# Mutating a minibinder against a TfoX N-terminal domain-containing protein

The target is a bacterial TfoX N-terminal domain-containing protein.

Target sequence: MPYNAILADQLRPFLLPRKGVTEKSMFGGIAFLINGNMCVGVWKEFLILRMDVVDTPTLLKKPGIRPMDITGKPMRGWLMVEPKGYGNDEELFPLVEQAFGYAAGLPAKSGSGSK

Starting binder: SNLTPEERRLLELFLRHMREHDPRLYEAFRLLQGDPARARFVSFVEHDMVEVYRMFRNGEIDDRELNHHIDTIRDFIRDYVESIGDERYLRFFQ

Computed backbone of the complex, before any changes:
């Protein structure tokens, strides 16, 4: 049970139909990439979000959202969301859409996204 | 760190493949491996490298997929390095 499979199953129909989106196993969880750039992931019970750094202070005020520090130091622009922060669609999908929008604006990677 | 002997062999094989595919990333990661202040990050990435290489050896992913994974973890390592702000590592991610 390395990650929340129900959360992963919620994300797949929301993200995978989008052009350039792929899913892959990473770090004992899963990651969704847009044009080869990581945007969201599922790790243990957490939703992992990659955001524009300038948006993170506002997001960190929300319940259940905290810096992603599983690597030993908070990684700027990366957030972890506890189940209480994504527990319904009204909370989950706006966060995912925001993370997707950020990553979709990054330069595409060579050989990325098309699978 | 806490890898079994089998996992250490898989890690070394991954690193050898990474060296061929992205020698700059390889060099950066080897420096991180030698820095005790980065041990938790290094361990987190090493476990992923082991699992991905196991999938490669088992035929679950091919060489193209392995190289794509290396490119993906490159970005993760870059984001970490930018967060710590250490010029010893930043120079590898221009």
């Amino acid at each position: 049970m390395p990650y929340n499979a129900i959360l992963a199953d919620q994300l797949r129909p929301f993200l995978l139909p989008r052009k350039g989106v792929t899913e892959k196993s990473m770090f004992g969880g899963i990651a969704f990439l847009i044009n080869g750039n990581m945007c969201v992931g599922v790790w243990k019970e957490f939703l992992i979000l990659r955001m524009d750094v300038v948006d993170t202070p506002t997001l960190l005020k929300k319940p259940g959202i905290r810096p992603m520090d599983i690597t030993g130091k908070p990684m700027r622009g990366w957030l972890m969301v506890e189940p209480k922060g994504y527990g319904n669609d009204e909370e989950l999908f706006p966060l995912v859409e925001q993370a997707f929008g950020y990553a979709a604006g990054l330069p595409a990677k060579s050989g990325s996204g098309s699978k | 760190s806490n890898l079994t002997p089998e996992e250490r062999r898989l890690l070394e094989l991954f690193l050898r493949h990474m060296r061929e595919h992205d020698p700059r990333l390889y060099e950066a990661f080897r420096l991180l491996q030698g820095d005790p202040a980065r041990a938790r990050f290094v361990s987190f990435v090493e476990h992923d490298m082991v699992e991905v290489y196991r999938m490669f050896r088992n035929g679950e992913i091919d060489d193209r997929e392995l190289n794509h994974h290396i490119d993906t973890i490159r970005d993760f390592i870059r984001d970490y390095v930018e967060s710590i702000g250490d010029e010893r590592y930043l120079r590898f991610f221009q």

Every structure here, and every gain or loss in binding, is computed rather than measured.

## F41→H/D48→A/H68→V

In the starting binder, our template, F41 and D48 hydrogen-bond to the backbone of target T71 and F27 respectively, while H68 touches target S112. Against the template, predicted binding is far weaker. The variant cannot be placed reliably, so no single mutation takes the blame.

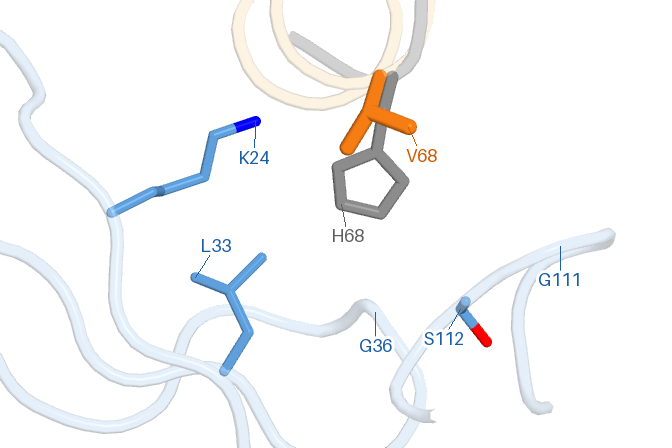
H68→V, overlaid on the template's pose near target K24, G111 and S112, with the old side chain gray, the new one orange and target residues blue. In every panel, a dashed line is a polar contact in that particular model; the text counts only contacts that most of the models share.

## S83→V

Binder S83 hydrogen-bonds to the backbone of target R76. The mutation is predicted to be strongly affinity-reducing. Valine touches target K73, M75 and R76 but loses that bond, suggesting that a small polar group matters more here than extra greasy contact.

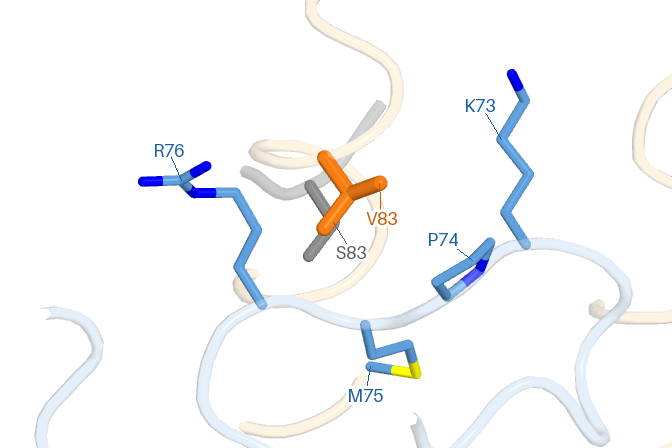
S83→V beside target K73, M75 and R76.

## H69→Y

Binder H69 rests against target K24 and M26. With tyrosine in its place, predicted affinity increases. Y69 keeps both contacts and adds a hydrogen bond to the backbone of target S25, probably thanks to its longer reach. This candidate becomes the template.

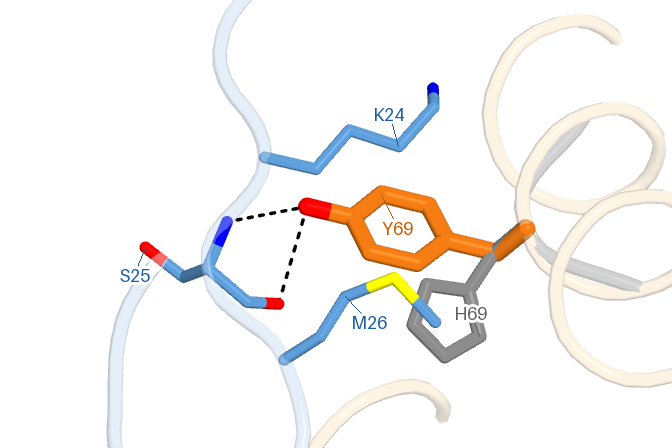
H69→Y with target K24, S25 and M26.

## D48→L

Binder D48 touches target M26 and F27 and hydrogen-bonds to the F27 backbone. The candidate is predicted to bind much more weakly than the template. Leucine still meets F27, but its side chain cannot hydrogen-bond. Even among hydrophobic neighbors, a polar anchor seems important.

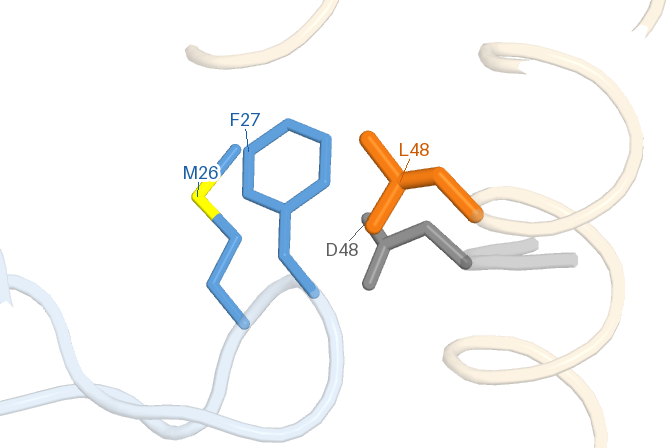
D48→L beside target M26 and F27.

## F44→Y/Y69→E/D79→W

Binder F44 nestles among target F27, W43, I70 and T71, Y69 bonds to target S25, and D79 pairs with target R50 and W78. For this variant, the modelled interface binds far worse. No dependable pose emerges, perhaps because three anchors change at once.

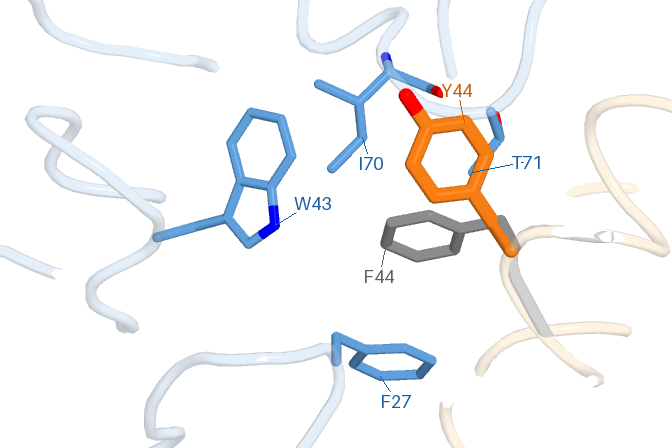
F44→Y, overlaid on the template's pose among target F27, W43, I70 and T71.

## F41→L/D71→N/Y80→N

Binder F41 lies against target T71, D71 grazes target S110, and Y80 contacts target M75. In predicted binding, the template wins by a wide margin. Losing two aromatic rings may be costly, but the variant's placement is too uncertain to tell.

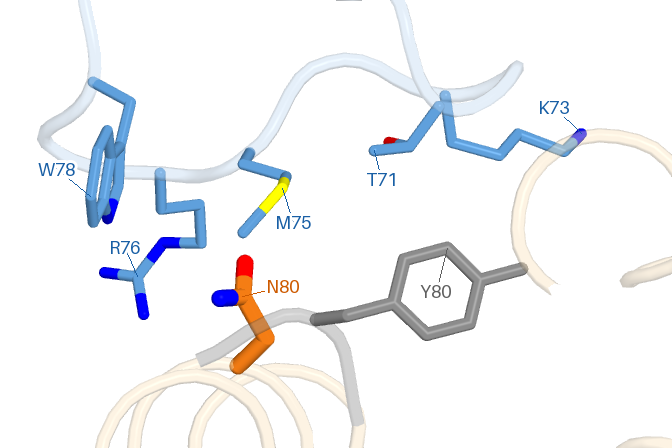
Y80→N, overlaid on the template's pose near target T71, K73 and M75.

## F41→L/D48→P/I73→M

Binder F41 and D48 hold the target backbone at T71 and F27, while I73 brushes target M26. The combination is predicted to be sharply affinity-reducing, with no trustworthy pose. Proline removes D48's carboxylate and may distort the third helix, though its effect is not isolated.

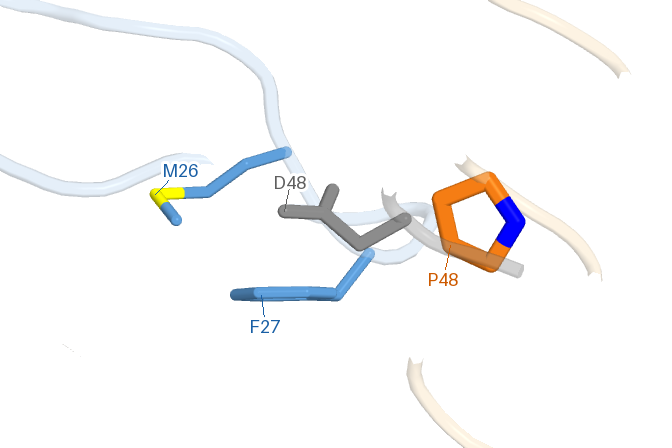
D48→P near target M26 and F27.

## R38→E/F56→Y/H68→E

Binder R38 skims target K73, F56 has no lasting target contact, and H68 touches target G111. As a result of these mutations, predicted affinity increases.

E38 forms a salt bridge with target K73, and E68 with target K24, while Y56 stays off the interface. Binder T72 also gains contact with target L33, although R40 loses a hydrogen bond to target I70. Matching acids to the lysines is the likely benefit, but no mutation can be credited alone. All three join the template.

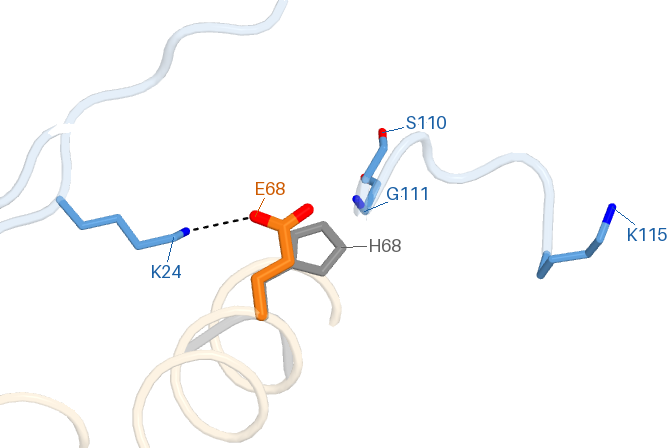
H68→E near target K24 and G111.

## F41→Y

Binder F41 leans on target T71, and their backbones share a hydrogen bond. This candidate is expected to bind far more weakly than the template. Tyrosine preserves both interactions and only the contact between binder T72 and target L33 disappears, leaving so large a drop unexplained.

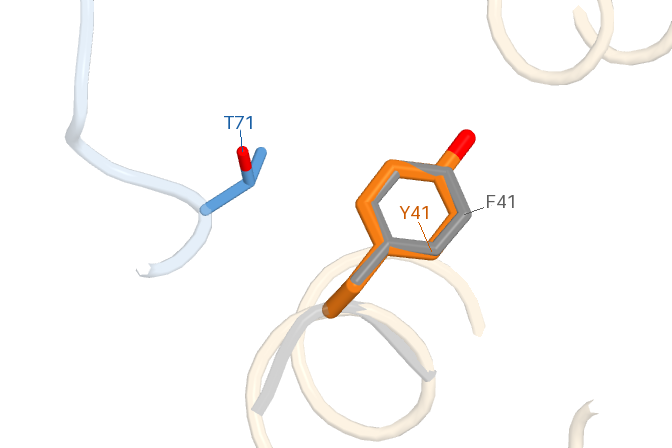
F41→Y beside target T71.

## F76→W

Binder F76 fills a pocket lined by target F27, M38, M68, T71, M75 and W78. With tryptophan, the modelled interface binds much worse. The new ring keeps those neighbors and reaches target I70, while binder T72 loses target L33. It may be too bulky: more contact need not mean a better fit.

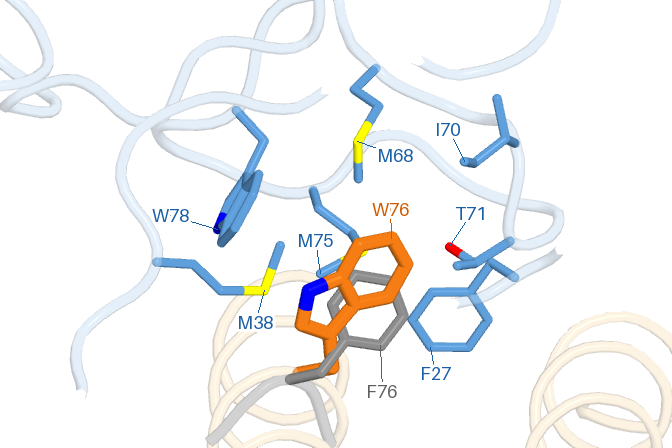
F76→W among target F27, M38, M68, I70, M75 and W78.

## F41→A/E68→T/Y69→F

Binder F41 bonds to target T71, E68 pairs with target K24, and Y69 bonds to target S25. Predicted binding heavily favors the template. A41 still touches T71 but loses the backbone bond, and neither T68 nor F69 stays in contact with the target. Losing these polar links together probably outweighs some new packing around target M26 and F27.

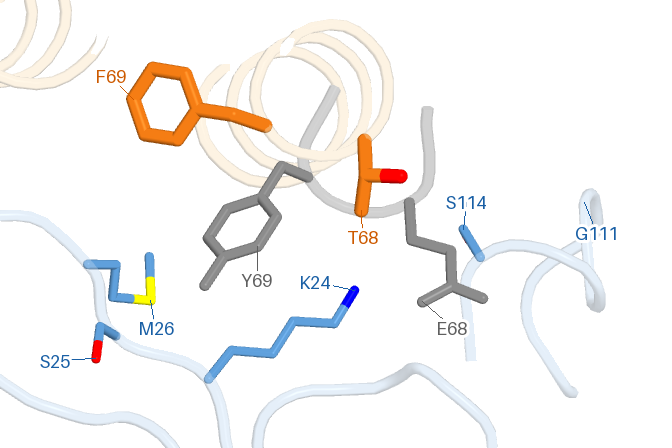
Y69→F and E68→T near target K24, S25 and M26.

## R64→E/Y69→I/F76→E

Binder R64 has no consistent target partner, Y69 covers target K24 and M26, and F76 occupies the pocket. The set is predicted to be strongly affinity-reducing. The binder shifts, E64 and I69 sit clear of the target, and E76 only grazes target M26 and F27. Putting a charge at a greasy site is one plausible cause.

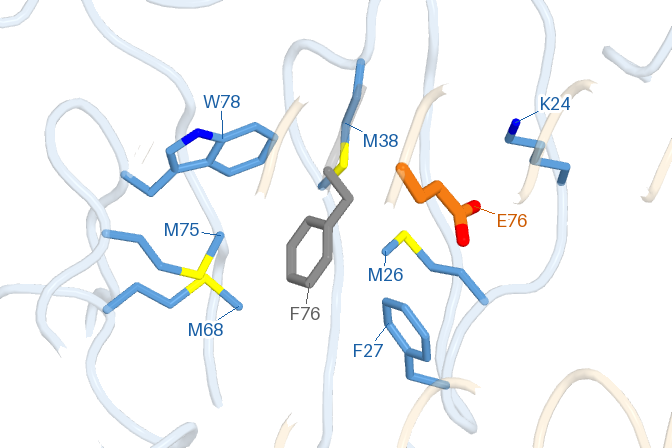
F76→E near target M26, F27, M38 and W78.

## S83→D

Binder S83 touches target M75 and bonds to the R76 backbone. With this mutation, predicted affinity decreases. Aspartate forms a salt bridge with R76 but, like valine, gives up the backbone bond. The charge pair apparently cannot replace serine's fit.

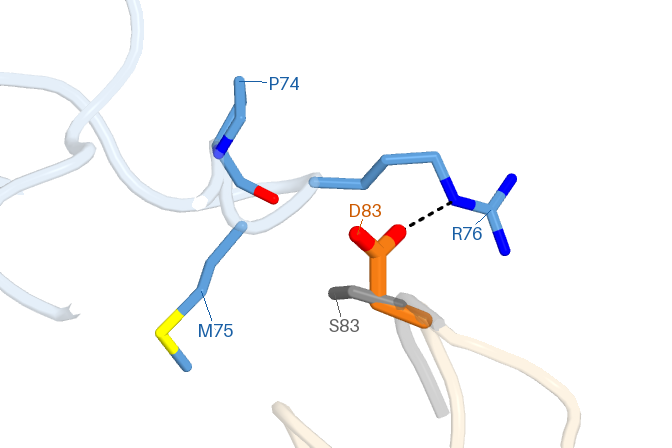
S83→D beside target M75 and R76.

## F44→L

Binder F44 sits against target F27, I70 and T71. The candidate is predicted to bind more weakly than the template. Leucine touches the same residues, so the contacts alone give no reason. A broad, flat ring may cover this patch better.

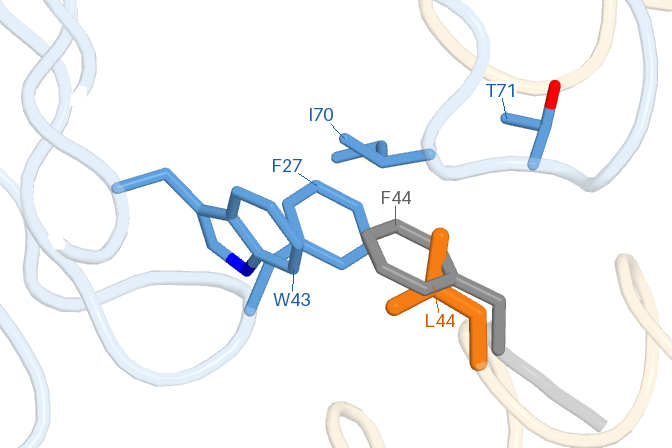
F44→L with target F27, W43, I70 and T71.

## E38→F/F44→M/I73→L

Binder E38 pairs with target K73, F44 meets target F27, I70 and T71, and I73 brushes target M26. This variant's modelled interface binds far worse. M44 keeps its neighbors and L73 settles against M26, but F38 forfeits the salt bridge, and binder Y69 loses its bond to target S25. Those polar losses may add to the cost of removing F44's ring.

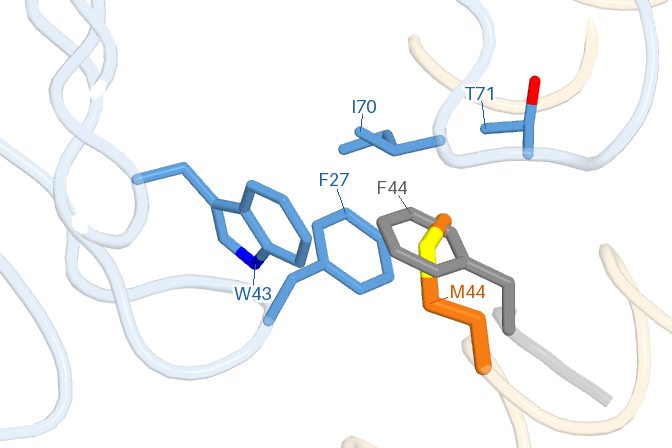
F44→M with target F27, W43, I70 and T71.

## R64→M/F76→A/Y80→R

Binder R64 stays off the interface, F76 fills the pocket, and Y80 touches target T71, K73 and M75. Against the template, predicted binding is far weaker, and no reliable pose is found. Alanine would leave the pocket largely empty, and arginine would bring positive charge near K73. Either could contribute.

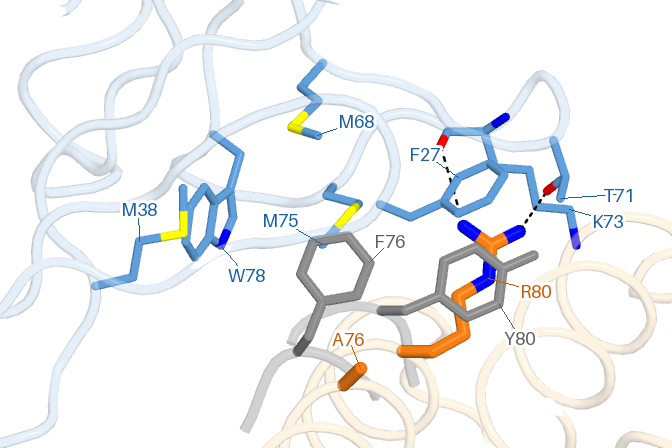
F76→A and Y80→R near target F27, M38, K73, M75 and W78.

## What the predictions favor

The best design carries R38→E/F56→Y/H68→E/H69→Y. It has a confidently modelled interface and is predicted to bind far better than the starting binder.

Final binder: SNLTPEERRLLELFLRHMREHDPRLYEAFRLLQGDPAEARFVSFVEHDMVEVYRMYRNGEIDDRELNEYIDTIRDFIRDYVESIGDERYLRFFQ

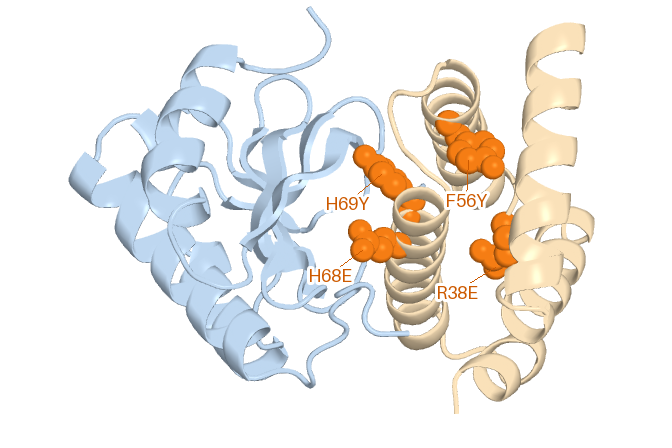
The final complex, with the target pale blue, the binder pale orange and the mutated side chains as orange spheres.

The predictions favor an aromatic center: binder F76 in the pocket around target M38, M68 and W78, F44 against target F27 and I70, and F41 on target T71. Phenylalanine beats every alternative tried at these positions. Binder Y80 covers target M75 alongside them, though it is never mutated alone.

Around that center, the models favor polar side chains that reach the target's backbone: binder D48 to F27, Y69 to S25 and S83 to R76. Acids meet the target's positive charges, with binder E38 at K73, E68 at K24, D75 at K109 and D79 at R50, although their individual contributions are untested.

The changes to avoid, by these predictions, are enlarging F76, trimming F44, adding a hydroxyl to F41, and trading a hydrogen bond to the target's backbone for hydrophobic contact or a salt bridge.